Designing an antibody against a bacterial fibronectin type-III domain

The target is a fibronectin type-III domain-containing protein from Bacilli, possibly just one domain of it. The binder is an antibody Fv, with heavy and light chains each numbered sequentially. All structures and binding effects here are computed, not measured.

Target sequence: MLKLHPNAPQKPAIPTNLTGTTTVTQANLTWDDAAGATNYSIYRDGEKVGDSAIASYKDTNLTADTEYSYQVTATNESGESDKSTELKLKTSAGSGK

Starting binder: VH: DVQLQESGPGLVKPSQSLSLTCSVTGYSDDFPYARNWIRQFPGNKLEWMGYITPKGKTYYNPSLKNRVSITRDTSKNQFFLKLNSVTAEDTARYYCTRSNTQETYWGQGTLVTVSA VL: DIVMTQSQKFMSTSVGDRVSITCKASQNKVFVLAWYQQKPGQSPKLLIYSTNFRRTGVPDRFTGSGSGTDFTLTINNMKSEDLADYFCQQLNASSQTFGAGTKLELK

Structure prediction before any mutation:
Amino acid sequence: MLKLHPNAPQKPAIPTNLTGTTTVTQANLTWDDAAGATNYSIYRDGEKVGDSAIASYKDTNLTADTEYSYQVTATNESGESDKSTELKLKTSAGSGK
Amino acid sequence: DVQLQESGPGLVKPSQSLSLTCSVTGYSDDFPYARNWIRQFPGNKLEWMGYITPKGKTYYNPSLKNRVSITRDTSKNQFFLKLNSVTAEDTARYYCTRSNTQETYWGQGTLVTVSA
Amino acid sequence: DIVMTQSQKFMSTSVGDRVSITCKASQNKVFVLAWYQQKPGQSPKLLIYSTNFRRTGVPDRFTGSGSGTDFTLTINNMKSEDLADYFCQQLNASSQTFGAGTKLELK
């Protein structure tokens, strides 16, 4: 079977520069747009938690004072990219009441 | 409350450029929403014109990309539309929006008429 | 580019009816599908995101469904305040496309 030319449809590039900030119960993620992506998938601690049409995602309902590991993939009609480098974020402590 | 407000000339002559400003007021988090321009023609058809991503990359509707540019000034919490070489077919109500997959904030829109 | 077709421009309905508004994509490439409501003199308002999730504050009589190329907004127990234009929208990372709209009218 012959390999396709470089201009054939291909999976998107792996998302890069995943960064984020946290609140007590939320994590706010951004990354660089991946060439060829039509959408992105967000993984938290290895499990998919959401999708996004833009290069950002707001994760909600997190536990306070807790570390989470995030990765992002890009997807198009030809498939899903490999996962990005992990980003570890820790939510803020809850109220000290 | 976050509010978006479009501003700019309401009348533009054919062959000239249309320039609009979207000003965001009120408290906003700096959550990285996409910033869009969307227009609504007479007869209610909606057309997405383009957006600028949270990281500053621009995407345009292919039917318009050679005439449209979107820019931003994050220090003033503003973003801008320029549409070159307008014709009467560009007469529409122009909206600015901030969006992610789960939320969309719309301005009230500004009517732009292209007429000699 | 993906064309979103709402085949009915107008739909006649009565208070209490179950109403289904359809939206068909020209290609099986829709990732995010949204529904908007627009009343006269107002900006469009998001009702449904990601095919079937209601935005906060939207009554549970509004439901979204569909997959692939065929999507539906259903209004159960139609109320007079639901008379409006309804638009579907597909979104992906590089492009967004709206349907032409469906106007609900009283019979």

The site spans target strands, including N28 to T30, T38, N39 and S56 to K58, and loops bearing D33, A53, I54 and E77. Each trial mutates the parent sequence, the best design so far, and mutations carry forward only where stated.

Heavy Y33 grazes target K58. Suppose heavy Y33K were introduced: what would happen to binding?

Prediction: Probably little change. The lysine finds no steady partner, suggesting the tyrosine's contact matters little.

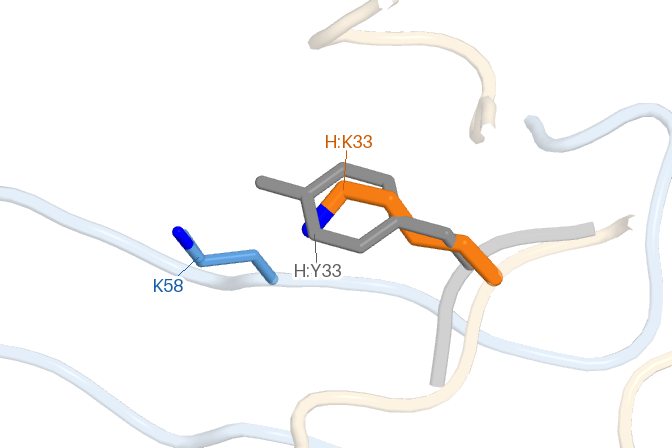
Heavy Y33K beside target K58, with the old side chain gray, the new one orange and target residues blue. Each close-up shows one of several predicted models, with close polar atoms joined by dashes; the text follows the consensus of the predictions, so the two can differ.

Heavy P32 rests against target T30, and heavy Y51 against target I54. What is the expected outcome of heavy P32R + Y51F?

Prediction: Greatly diminished binding. The complex can no longer be modelled confidently, so contacts offer no explanation, and neither mutation can be singled out.

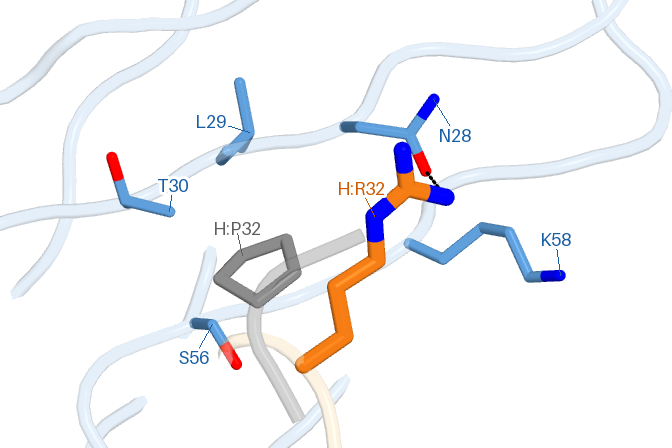
Heavy P32R with target N28, L29, T30, S56 and K58.

Heavy D29 forms a salt bridge with target K58. Should heavy D29G be considered a downgrade?

Prediction: No, essentially a lateral move. Glycine loses the bridge, while heavy K55 gains one with target D32 and heavy Q102 meets target Y57, perhaps compensating.

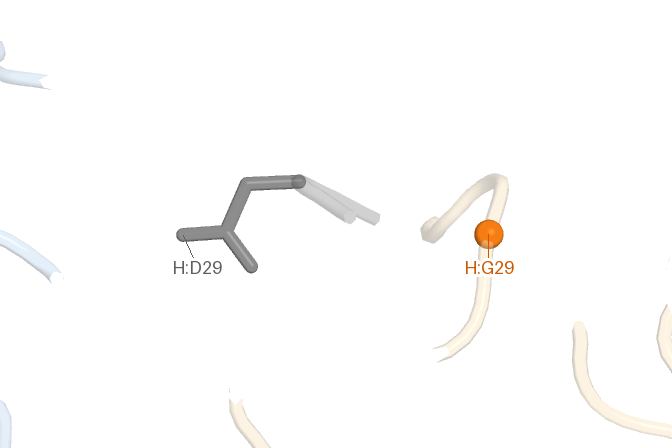
Heavy D29G, with the old binder laid onto the new pose and no target residue close enough to draw.

Light L91 only brushes target A53. Does light L91V bind less well than the parent sequence?

Prediction: No, about as well. Valine sits more snugly against A53, apparently too small a change to matter.

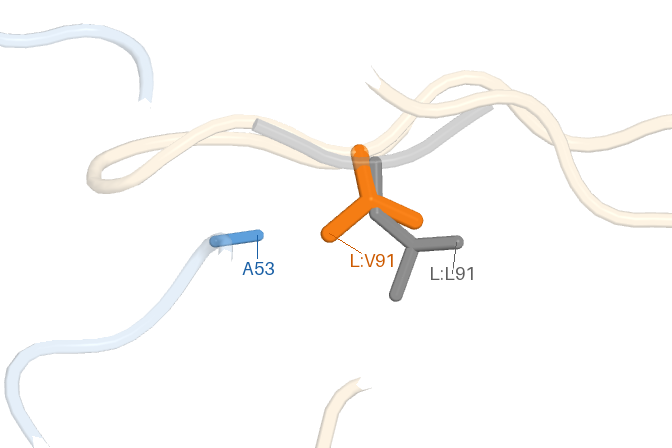
Light L91V beside target A53.

Heavy K55 lies against target T30 and W31, and heavy Y59 skims target D33. What would heavy K55R + Y59R do to binding?

Prediction: Probably very little. Heavy R55 hydrogen-bonds to target N17, T19 and T30 and pairs with D32, while heavy R59 pairs with target D33. Heavy T53 loses its packing on D33. These new bonds bring no net gain.

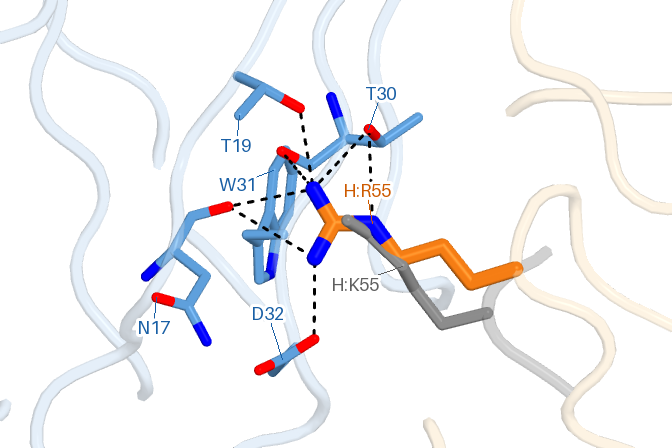
Heavy K55R with target N17, T19, T30, W31 and D32.

Heavy T101 hydrogen-bonds to the backbone of target A53, which light V32 just reaches. What outcome is expected from heavy T101N + light V32L?

Prediction: Greatly improved binding, making this the parent sequence. Heavy N101 lies against target Y57 and hydrogen-bonds to the K58 backbone, while light L32 covers target S52 and A53. Both longer side chains plausibly fill space better, but their contributions cannot be separated.

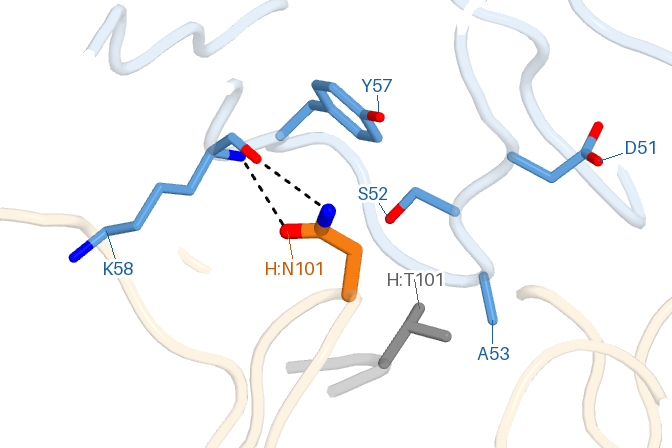
Heavy T101N with target D51, S52, A53, Y57 and K58.

Heavy P32 touches target T30, and its backbone hydrogen-bonds to target S56. Is heavy P32I a downgrade?

Prediction: No, an upgrade, and it joins the parent sequence. Isoleucine keeps the hydrogen bond and packs against target N28, S56 and K58. Its branched hydrocarbon probably covers these strands more fully than proline's compact ring.

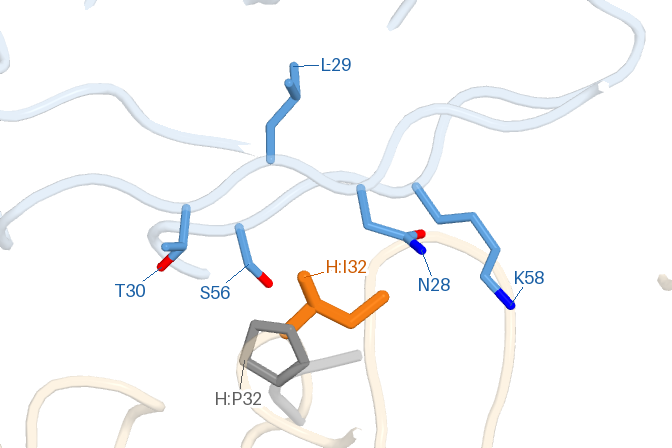
Heavy P32I with target N28, L29, T30, S56 and K58.

Heavy S99 makes glancing contact with target I54. Does heavy S99D bind less well?

Prediction: No, about equally. Aspartate stays just as marginal. Heavy N101 trades its contacts with target Y57 and K58 for hydrogen bonds to S52 and the A53 backbone, suggesting it has alternative polar partners.

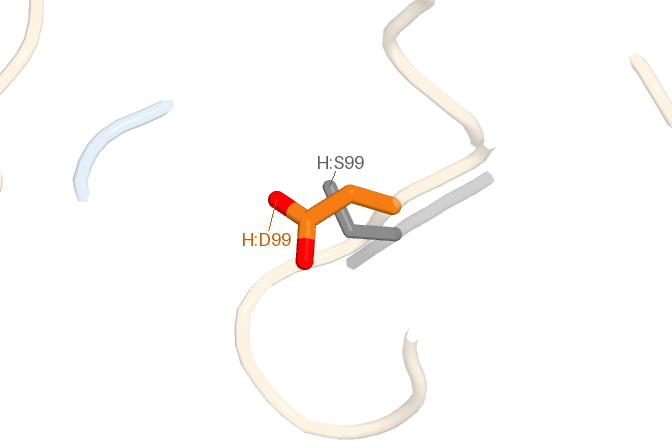
Heavy S99D, with no target residue close enough to draw.

Heavy F31 lies across target T21, N28 and T30. Suppose heavy F31W were introduced: how would binding respond?

Prediction: It would probably weaken. Tryptophan also reaches target G20 and L29, but heavy I32 loses its packing against target S56 and K58. The bigger ring may displace a more valuable neighbor.

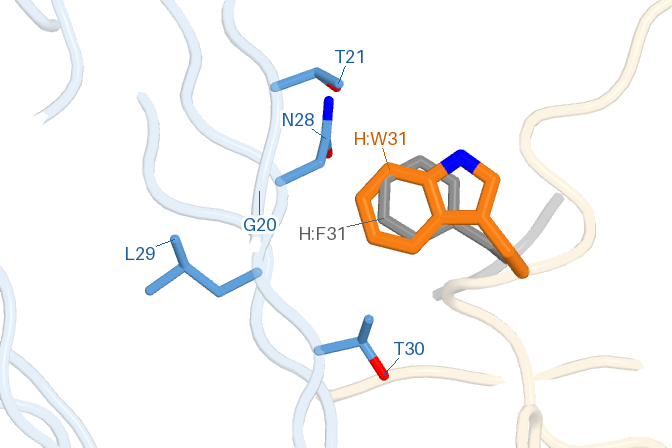
Heavy F31W with target G20, T21, N28, L29 and T30.

Heavy K55 touches target W31 and pairs with D32, while light N92 grazes target T38 and N39. What is expected of heavy K55Q + light N92S?

Prediction: Probably unchanged binding. Glutamine hydrogen-bonds to the backbone of target W31 and A55, and serine settles against T38. These contacts may offset the lost salt bridge and heavy T53's lost hold on target D33.

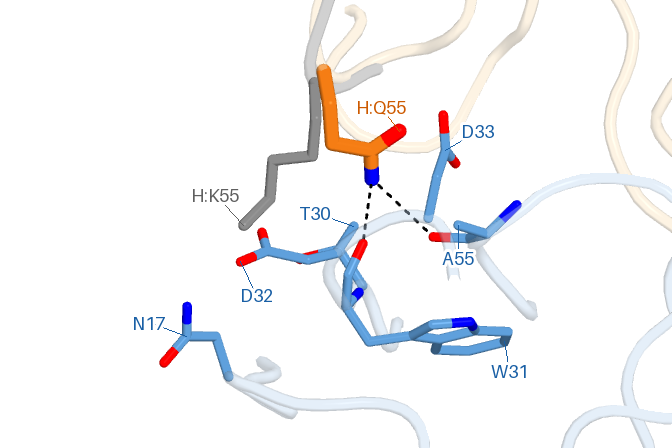
Heavy K55Q with target N17, T30, W31, D32, D33 and A55.

Heavy N101 contacts target S52 and Y57 and hydrogen-bonds to the K58 backbone. Light F31 covers target N39 and D51. Would heavy N101L + light F31N count as a downgrade?

Prediction: Yes, a large one. Leucine lies against D51 and S52, unable to hydrogen-bond through its side chain, and light N31 retains only N39. Heavy T53 and Q102 also lose contacts. The lost amide, the lost ring or both could be responsible.

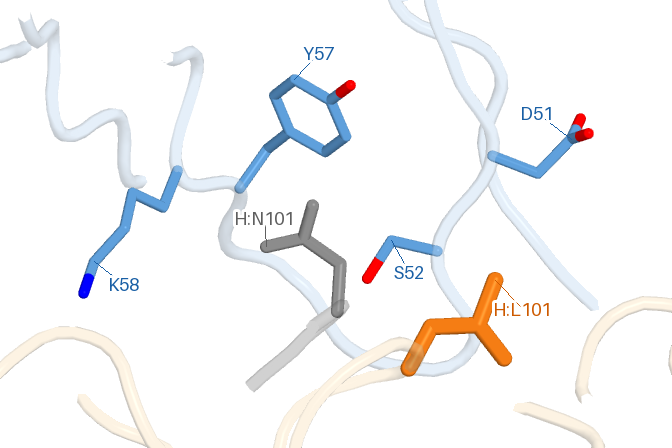
Heavy N101L with target D51, S52, Y57 and K58.

Heavy Y51 packs against target I54. Does heavy Y51R bind less well?

Prediction: No, much the same. Arginine still touches I54 and adds a hydrogen bond to the target A53 backbone. Its long hydrocarbon stem may stand in for the ring.

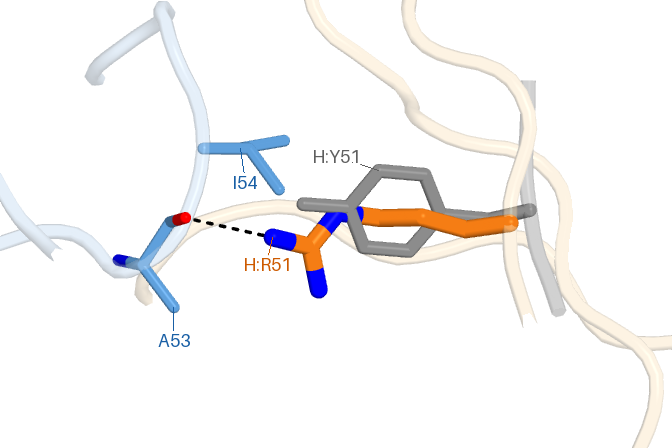
Heavy Y51R with target A53 and I54.

Heavy Y33 brushes target K58, and light L32 contacts target N39, D51, S52 and A53. What would happen with heavy Y33I + light L32F?

Prediction: Probably little change. Isoleucine makes no lasting contact, and phenylalanine keeps leucine's partners, so the ring appears to fit. Heavy F31 touches more of the target, perhaps balancing contacts that heavy Q102 and E103 lose with target K58.

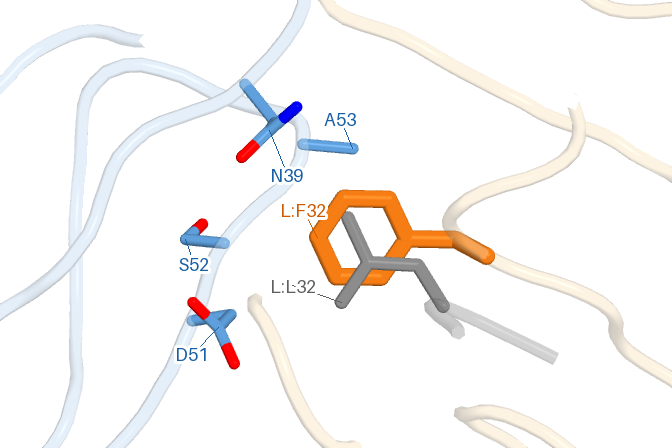
Light L32F with target N39, D51, S52 and A53.

Light K29 lies against target E77 and forms a salt bridge with it. What is the expected outcome of light K29V?

Prediction: Probably diminished binding. Short, uncharged valine has no steady target contact, and heavy Q102 slips off target K58. Losing the charge pair is the likeliest cause.

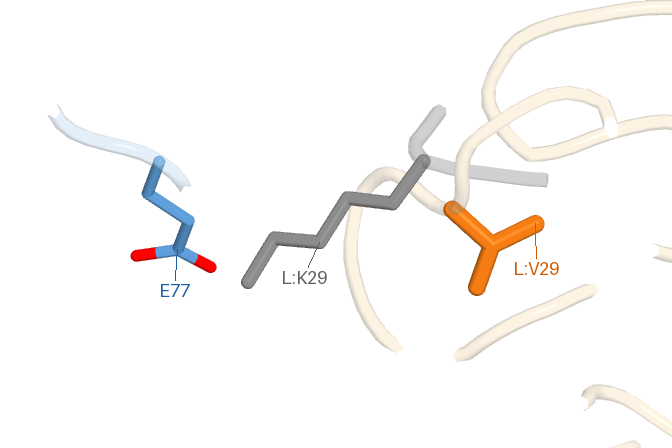
Light K29V beside target E77.

Heavy F31 rests on target T21, N28 and T30. Should heavy F31N be considered a downgrade?

Prediction: No, a sideways step. Asparagine merely skims T30. Since shrinking this residue is tolerated and enlarging it is not, avoiding crowding seems to matter more than the ring's contacts.

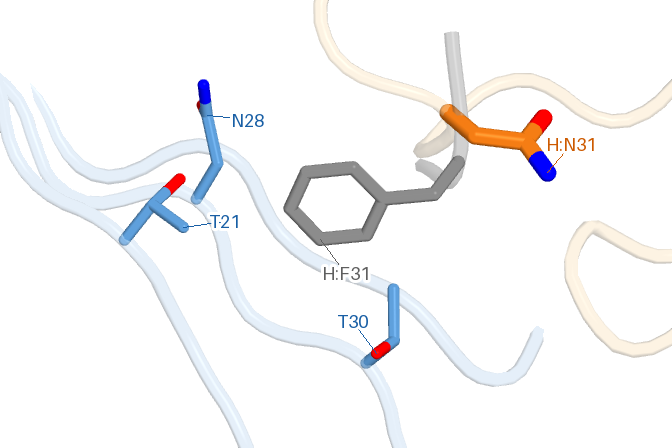
Heavy F31N with target T21, N28 and T30.

Heavy Y51 sits against target I54. Does heavy Y51L bind less well?

Prediction: No, roughly as well. Leucine hardly reaches I54, suggesting that close packing from this position contributes little.

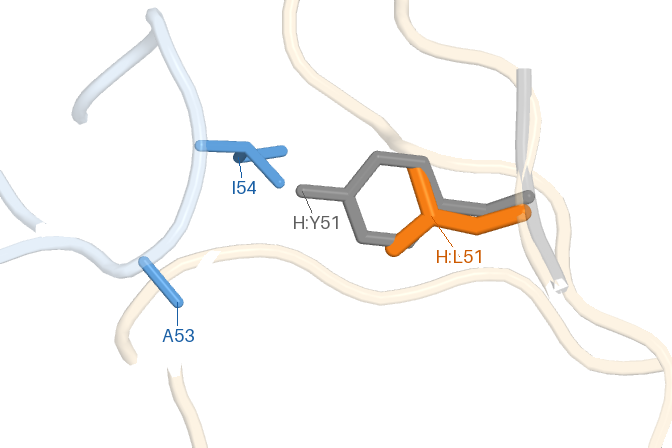
Heavy Y51L with target A53 and I54.

Heavy K55 touches target W31 and forms a salt bridge with D32. Suppose heavy K55R were introduced alone: what would happen to binding?

Prediction: It would likely improve, and this becomes the parent sequence. Arginine keeps both contacts, packs against target T30, and hydrogen-bonds to T19, T30 and the backbone of N17 and T30. Its broad guanidinium group can serve several acceptors at once, which probably explains the gain. The same bonds appear in the neutral pairing with heavy Y59R, where that second mutation or the different parent may mask the benefit.

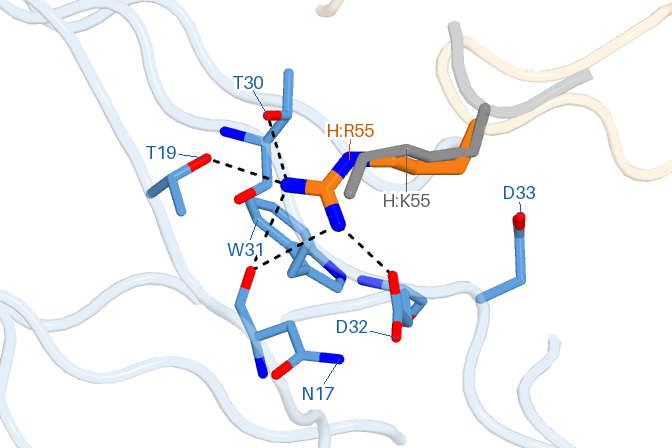
Heavy K55R with target N17, T19, T30, W31, D32 and D33.

In this parent sequence, heavy F31 only grazes target T30. What is expected of heavy F31N now?

Prediction: Probably unchanged binding. Asparagine grazes T30 too, again suggesting that the ring is dispensable.

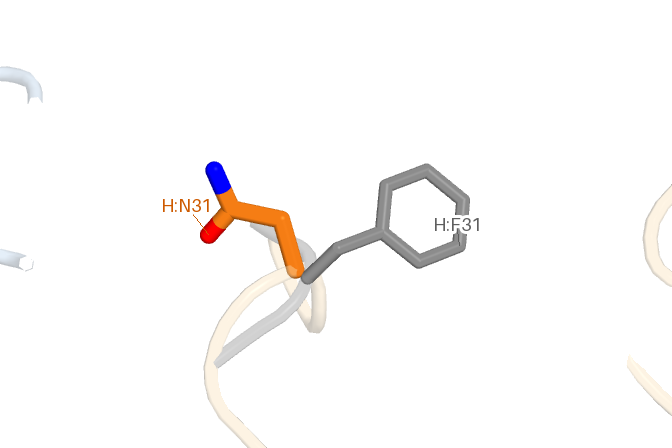
Heavy F31N, with no target residue close enough to draw.

The best design carries heavy P32I + K55R + T101N and light V32L. It is predicted to bind far better than the starting binder, with a confidently modelled interface.

Final binder: VH: DVQLQESGPGLVKPSQSLSLTCSVTGYSDDFIYARNWIRQFPGNKLEWMGYITPRGKTYYNPSLKNRVSITRDTSKNQFFLKLNSVTAEDTARYYCTRSNNQETYWGQGTLVTVSA VL: DIVMTQSQKFMSTSVGDRVSITCKASQNKVFLLAWYQQKPGQSPKLLIYSTNFRRTGVPDRFTGSGSGTDFTLTINNMKSEDLADYFCQQLNASSQTFGAGTKLELK

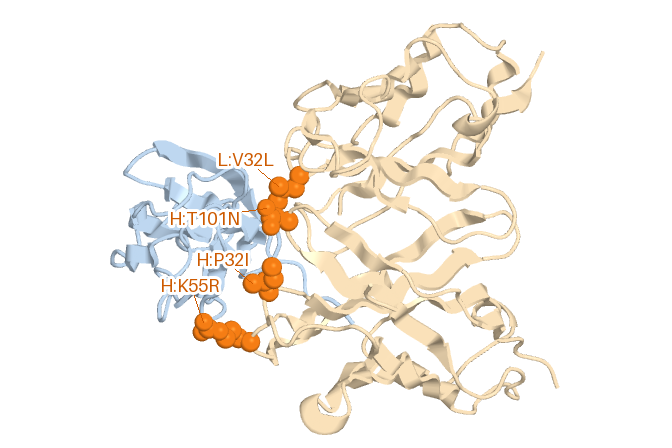
The final complex, with the target pale blue, the binder pale orange and side chains that differ from the start as orange spheres.

For this target, the predictions favor a branched hydrophobic residue at heavy 32, covering target N28, T30, S56 and K58. They favor arginine at heavy 55, linking target N17, T19, T30 and D32, and a positive charge at light 29, facing target E77. They also favor polar asparagine at heavy 101, near target Y57 and the K58 backbone, together with leucine at light 32, over target N39, D51 and A53, although these are supported only as a pair.

Heavy 33, 51 and 99 and light 91 appear more forgiving. The predictions argue against tryptophan at heavy 31, valine at light 29, and the combinations heavy P32R + Y51F and heavy N101L + light F31N. An added contact is worth judging by what its neighbors keep or lose.